Student: A glutamate stands out on one helix of this site, its charge right beside a greasy phenylalanine. The target is a bacterial HTH cro/C1-type domain-containing protein, paired with a 70-residue minibinder.

Target: MKSLPNIHPGEVLLEEFIVPLGISQNALARATGVPPRRINEIVLGKRSVTADTAVRLAAALGTSERFWLGLQADYDLEEAHRALGPAVDRIARIAA

Starting binder: MRRRRIKDLAANFARLLRKEDIDEGDLVEMQAAYAYYRAQPKNPREGYYADKIFGQIFETFVARIFRRRR

Modelled complex:
């Protein structure tokens, strides 16, 4: 676990795609066929990247679909570890 | 060569994230750039951020290579 702020896929979307490409969030929303609010909430870290959004982002931006889902999974696992903390250590392994 | 600083390495990551036809040479270049970036003084979050992005880019590149060989 790190005490550093977690890395939401929205930060990567903004900093590595939207900003360098010089496009607006509305333009990305139009290209992907999703409501602009969805893009904005993802960029702000308020909304998860679903499989549907990952497919659309991959098509529009030229990445793999798993790039977005992998970033989301990393985020979710880190959040879960932070919330559970030491409690994870008390979970007994089920006997094989 | 010495002009390829941290900001140039970040730009290389961004370029490769958007490159549709990544080849093995691109991967070798990126791994070398990533190794150089990791060796430089930087704030801890910049390293953490780069690690997450590099991990996903590398997995993406490997998957594309195997898919193309089908």

Tutor: That is the target's Glu16, next to Phe17. All the structures and binding changes here come from a computational model, with nothing measured.

Student: The first mutant changes the binder's third helix: Tyr48 to Met, Lys52 to Asn and Gln56 to Pro.

Tutor: Tyr48 touches the target's Leu4 and Ile7, and Lys52 touches Ile7. Gln56 lies against Phe67, Gly70 and Leu71 and hydrogen-bonds to Asp74. The mutant is far less likely to bind, by the model, and has no reliable placement. Proline may break the helix, though the replacements cannot be separated.

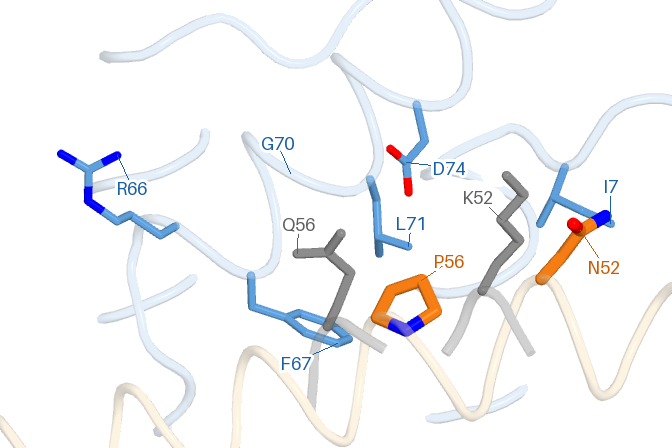
Gln56 to Pro and Lys52 to Asn on the parent's pose near Ile7, Phe67 and Asp74, with old side chains gray, new ones orange and target residues blue. Dashes in these pictures mark polar contacts in a single prediction; the description keeps to bonds found in a majority of the models.

Student: What about binder Arg45 to Leu with Tyr48 to Phe?

Tutor: Arg45 hydrogen-bonds to the backbone of target Pro5 and Asn6 and forms a salt bridge with Glu11, while Tyr48 covers Leu4 and Ile7. This scores far below the parent, again without a trustworthy pose. Leucine cannot make arginine's polar bonds, a plausible cause.

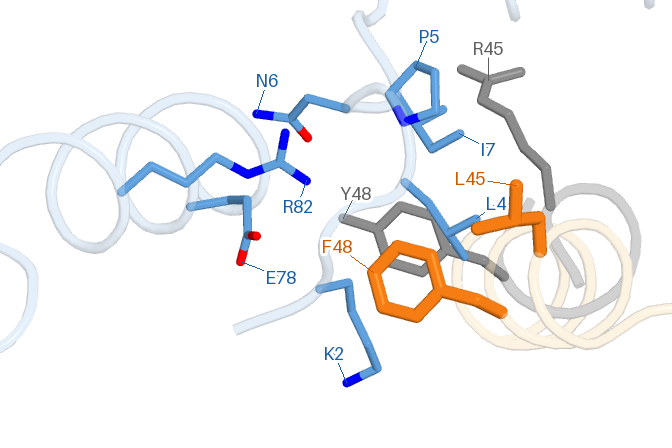
Arg45 to Leu and Tyr48 to Phe on the parent's pose, near Leu4, Pro5 and Asn6.

Student: Binder Ala11 to Leu and Thr60 to Asp?

Tutor: Ala11 has no lasting contact, and Thr60 hydrogen-bonds to target Ser64. The modelled interaction gets stronger, so this becomes the parent. Leu11 reaches the target's Pro20, and Asp60 bonds to both the side chain and backbone of Ser64. Either could help.

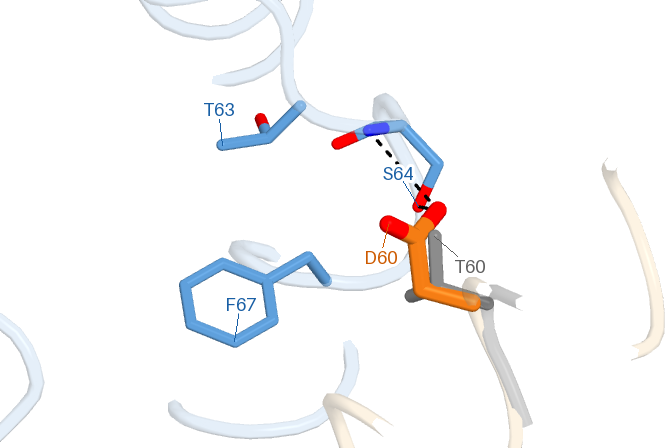
Thr60 to Asp beside Thr63, Ser64 and Phe67.

Student: Binder Asp8 to Ser with Ala14 to Val?

Tutor: Asp8 holds nothing steadily, and Ala14 grazes target Glu16 and Phe17. The mutant comes out ahead in the prediction, and both replacements stay. Ser8 has no regular partner in this pose and Val14 only brushes Glu16, so contacts explain little. Removing a negative charge near an acidic patch might help.

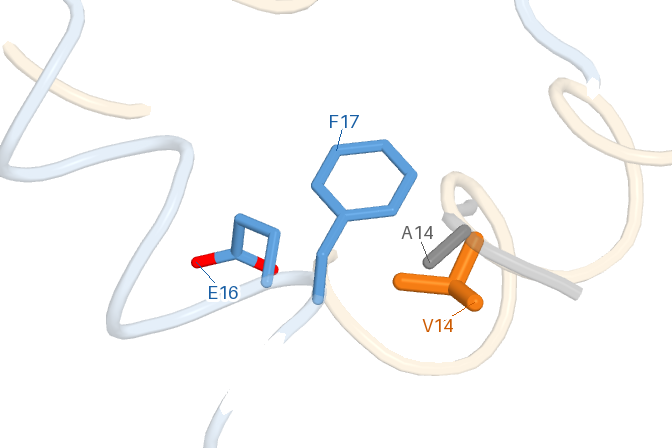
Ala14 to Val beside Glu16 and Phe17.

Student: Binder Tyr49 to His and Lys52 to Tyr?

Tutor: Tyr49 spans target Ile7, Glu11, Val12 and Glu16, hydrogen-bonding to the last, and Lys52 touches Ile7. Predicted binding is much weaker, with no dependable pose. Histidine may be too short for that span, or the new tyrosine too bulky.

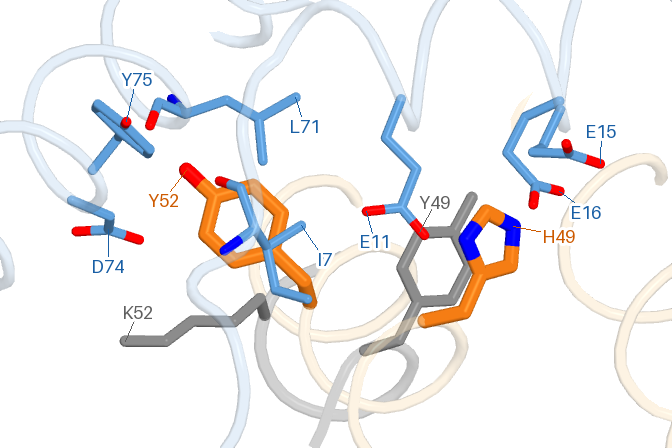
Tyr49 to His and Lys52 to Tyr on the parent's pose, near Ile7, Glu11 and Glu16.

Student: Binder Ile57 to Leu, alone?

Tutor: Ile57 rests on target Phe67. The mutant is predicted to bind more tightly and takes over as parent. Leu57 meets the same ring, so the gain probably reflects a better fit or leucine's greater comfort in a helix.

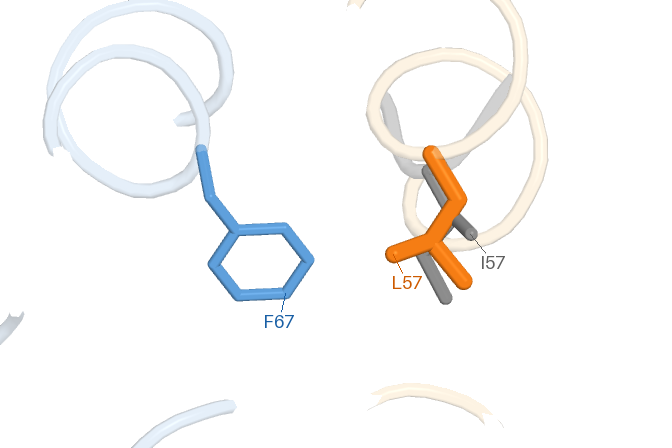
Ile57 to Leu against Phe67.

Student: Binder Met1 to Arg, Arg18 to Gln and Tyr48 to Ala?

Tutor: Met1 has no regular partner, Arg18 now touches target Gly62, and Tyr48 covers Leu4 and Ile7. This scores above the parent, and all three carry forward. Gln18 hydrogen-bonds to the Gly62 backbone, Arg1 stays free, and Ala48 merely skims Ile7. Gln56 loses its bond to Asp74. No replacement can take sole credit, but the ring at 48 appears dispensable.

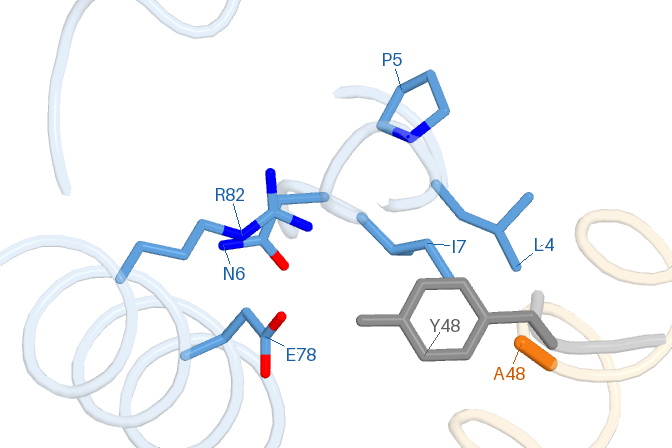
Tyr48 to Ala near Leu4 and Ile7.

Student: Binder Tyr49 to Arg and Lys52 to Arg?

Tutor: Tyr49 still spans target Ile7, Glu11, Val12 and Glu16, while Lys52 now rests on Asp74. The mutant falls behind in the prediction. Arg49 forms salt bridges with Glu11 and Glu16, and Arg52 bonds to Asn6 and the Ile7 backbone. However, binder Arg5 loses its salt bridge to Glu16, and binder Leu9 its packing there. The new bonds may come at the expense of that loop's grip.

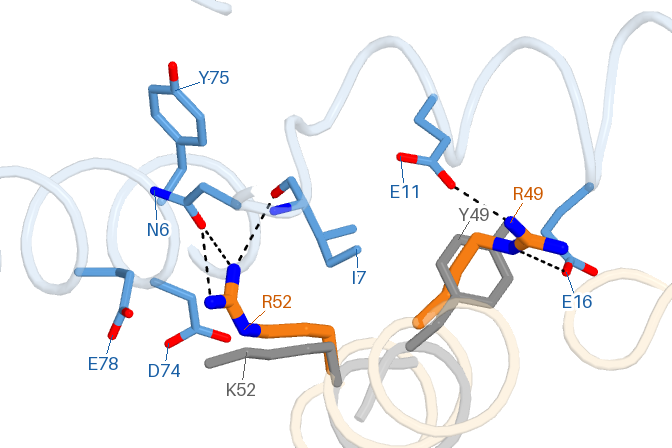
Tyr49 to Arg and Lys52 to Arg near Asn6, Glu11 and Glu16.

Student: And Tyr49 to Arg with binder Pro44 to Glu?

Tutor: Pro44 sits on target Leu4, and Tyr49 on the patch around Glu16. The modelled interaction gets much weaker. Glu44 pairs with target Lys2 and Arg49 with Glu11 and Glu16, but binder Arg5 lets go of Glu16 and Arg45 loses its bond to Pro5. The added salt bridges seem a poor trade.

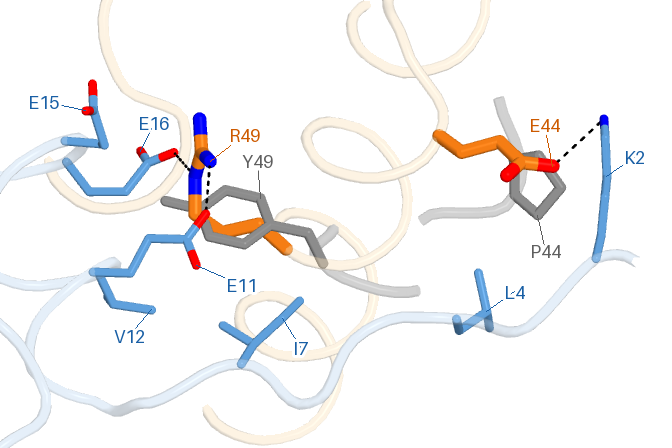
Pro44 to Glu and Tyr49 to Arg near Lys2, Leu4, Glu11 and Glu16.

Student: Binder Leu9 to Ile, Lys52 to Arg and Gly55 to Pro?

Tutor: Leu9 touches target Glu16 and hydrogen-bonds to it through its backbone. Lys52 touches Asp74, and Gly55 has no steady partner. By the model, binding is far less likely. The binder shifts, and although Arg52 reaches Asn6 and Ile7, Ile9 loses contact and Arg5 and Ser8 lose their bonds to Glu16. Pro55 makes no lasting contact and may distort the helix.

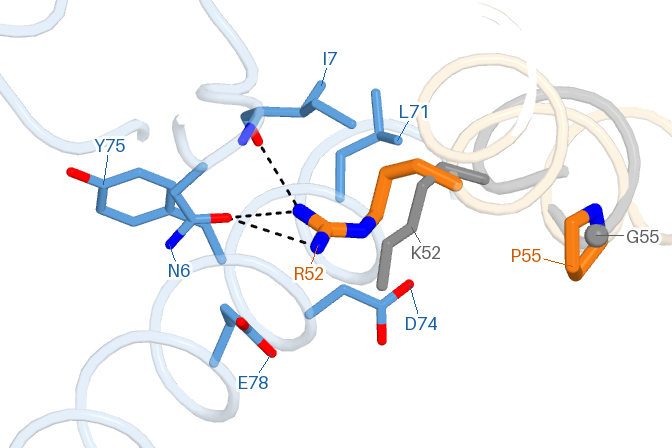
Lys52 to Arg and Gly55 to Pro near Asn6, Ile7 and Asp74.

Student: Binder Arg5 to Gly with Pro44 to Arg?

Tutor: Arg5 pairs with target Glu16, and Pro44 touches Leu4. The mutant is predicted to bind more weakly. Arg44 still reaches Leu4, but glycine has no side chain for the salt bridge. Losing that bridge or proline's rigidity could be responsible.

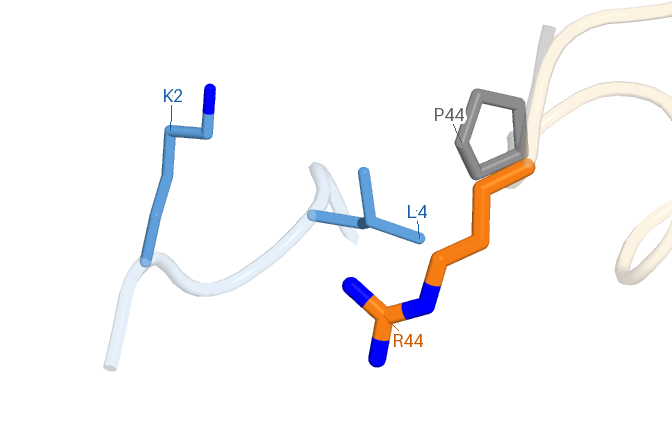
Pro44 to Arg beside Lys2 and Leu4.

Student: Binder Leu11 to Trp and Gln56 to His?

Tutor: Leu11 now lies on target Phe17 and Leu21, and Gln56 on Phe67, Gly70 and Leu71. This scores below the parent. Both new residues keep those partners, and His56 adds a hydrogen bond to Asp74, yet binder Arg5 and Leu9 release Glu16. Perhaps the extra bulk nudges the loop away.

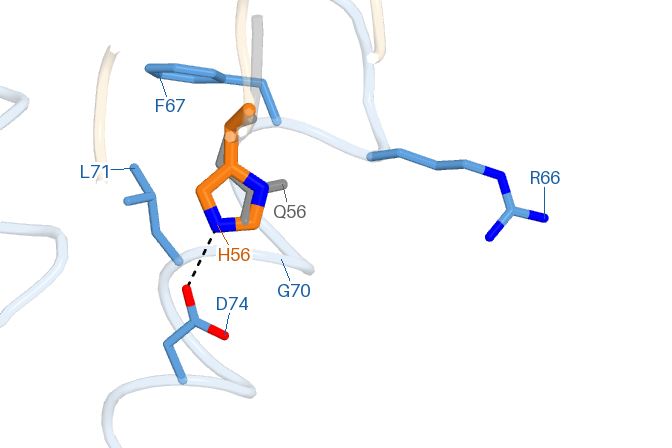
Gln56 to His near Phe67, Leu71 and Asp74.

Student: What about just Gln56 to Leu, against that same greasy patch?

Tutor: It comes out behind in the prediction. Leu56 keeps glutamine's three partners, while Arg5 and Leu9 again release target Glu16. Hydrophobicity alone seems insufficient here, perhaps because acidic Asp74 borders the patch.

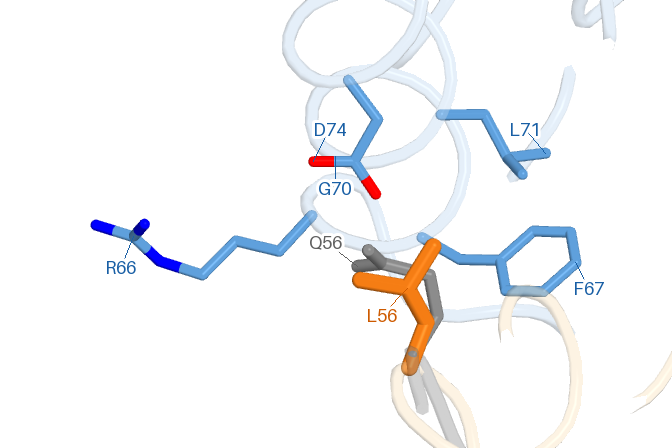
Gln56 to Leu near Phe67, Leu71 and Asp74.

Student: Binder Pro41 to Ala, in a loop with no steady hold on the target?

Tutor: The modelled interaction weakens. Ala41 makes no lasting contact either, but the binder's Arg5 salt bridge and Leu9 packing at Glu16 disappear. Proline may stiffen the approach to the third helix, an indirect effect.

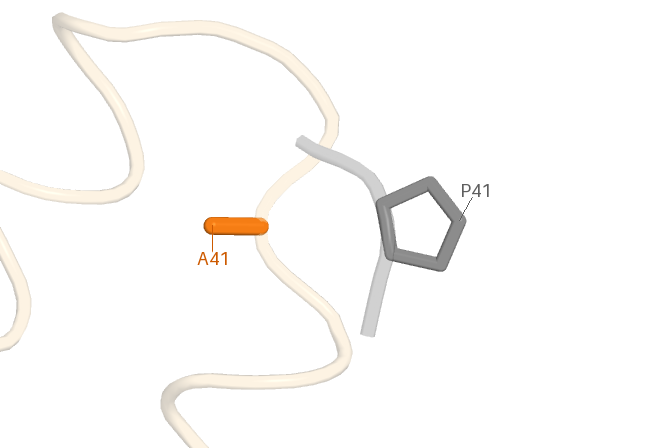
Pro41 to Ala, with the old binder laid onto the new pose and no target residue close enough to draw.

Student: Pro44 to Glu by itself, where the proline touches target Leu4?

Tutor: Predicted binding is far weaker. Glu44 still touches Leu4, but binder Arg5 and Leu9 lose Glu16. Proline may set the start of this helix, which would also fit both earlier mutants at 44.

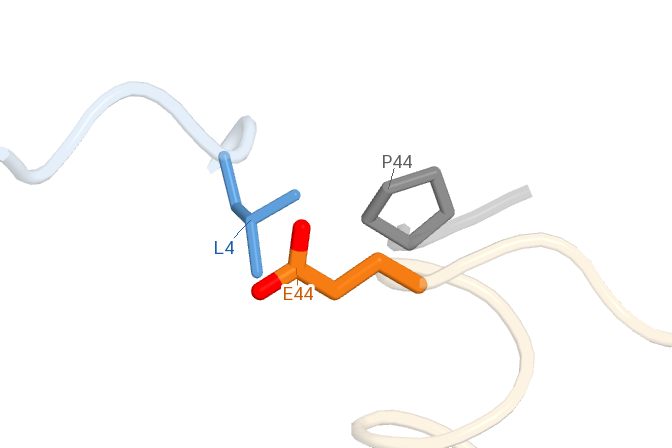
Pro44 to Glu beside Leu4.

Student: Binder Ala10 to Phe and Val14 to Leu?

Tutor: Both old residues meet target Phe17, and Val14 also meets Thr63. The mutant scores far below the parent. Phe10 spreads over Glu16, Phe17 and Phe67, but Leu14 loses Thr63, and binder Arg5 and Ser8 lose their bonds to Glu16. The space probably suits smaller side chains.

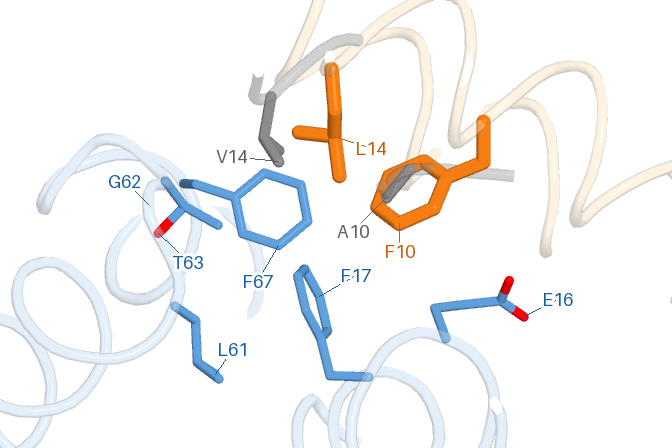
Ala10 to Phe and Val14 to Leu near Glu16, Phe17, Thr63 and Phe67.

Student: Binder Val28 to Asp, together with Tyr49 to Arg and Lys52 to Arg?

Tutor: Val28 has no regular target contact, Tyr49 covers the Glu16 patch, and Lys52 touches Asp74. This lands far behind in the prediction, a larger drop than with the arginines alone. They bond as before and Asp28 makes no steady contact, so aspartate may unsettle the binder's second helix.

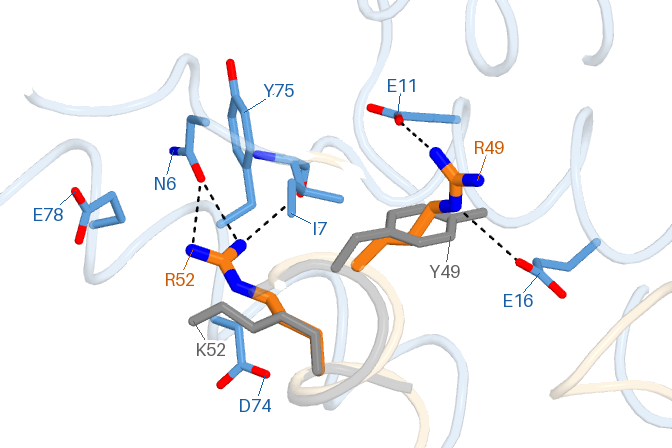
Tyr49 to Arg and Lys52 to Arg near Asn6, Glu11, Glu16 and Asp74.

Student: The same two arginines with binder Gln40 to Asn, another residue without a steady partner?

Tutor: That mutant is much less likely to bind, by the model. The arginines make their usual bonds, Arg5 again loses target Glu16, and Asn40 stays free. The contacts do not explain the extra cost.

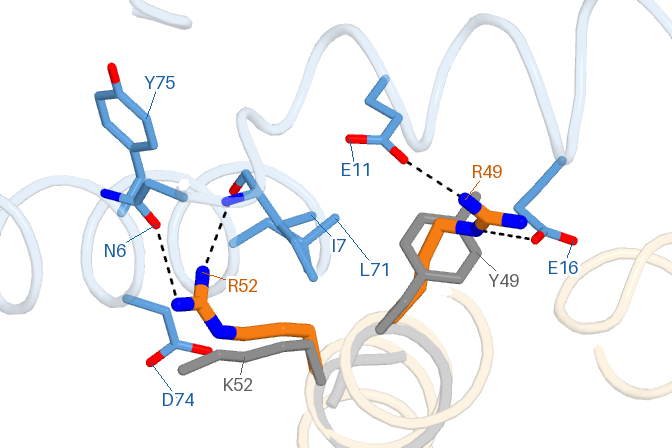
Tyr49 to Arg and Lys52 to Arg near Ile7, Glu11, Glu16 and Leu71.

Student: Binder Ser8 to Thr and Gln18 to Val?

Tutor: In the current parent, Ser8 hydrogen-bonds to the side chain and backbone of target Glu16 and touches Pro20, while Gln18 bonds to the Gly62 backbone. The modelled interaction gets far weaker. The binder shifts, Thr8 loses contact, and Val18 settles on Leu21 and Leu61. That packing probably cannot make up for the lost hydrogen bonds.

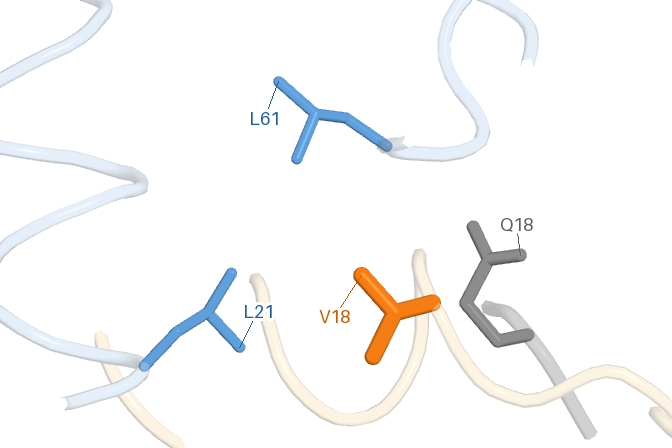
Gln18 to Val near Leu21 and Leu61, with the old binder laid onto the new pose.

Student: Which design is best overall?

Tutor: The one carrying Arg1, Ser8, Leu11, Val14, Gln18, Ala48, Leu57 and Asp60. It scores far above the start, with a confidently predicted interface.

Final binder: RRRRRIKSLALNFVRLLQKEDIDEGDLVEMQAAYAYYRAQPKNPREGAYADKIFGQLFEDFVARIFRRRR

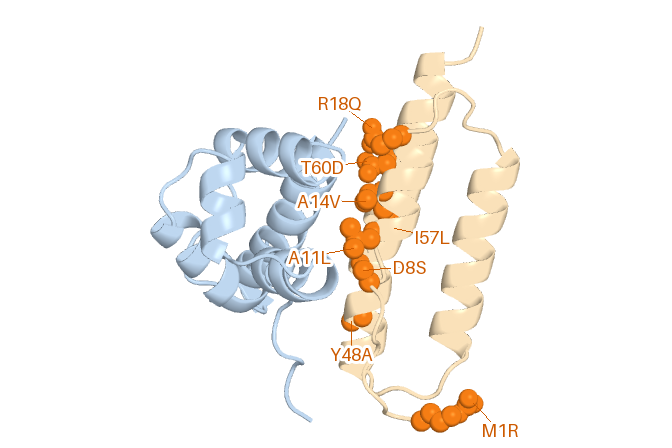
The final complex, with the target pale blue, the binder pale orange and side chains that differ from the start as orange spheres.

Student: So what does this target want from a binder?

Tutor: The predictions favor surrounding target Glu16 with the binder's positive Arg5, small polar Ser8, Leu9 backbone and aromatic Tyr49. Arg4 and Arg45 add salt bridges to target Glu15 and Glu11. Target Phe17 suits modest hydrophobic side chains at binder positions 10, 11 and 14, while Phe67 suits Leu57 and Gln56. At the edge, binder Gln18 and Asp60 supply hydrogen bonds to Gly62 and Ser64.

The predictions also favor keeping Pro41 and Pro44. They count against mutants with mid-helix prolines, extra bulk around Phe17 or arginine at 49, and against new contacts that cost the loop its hold on Glu16.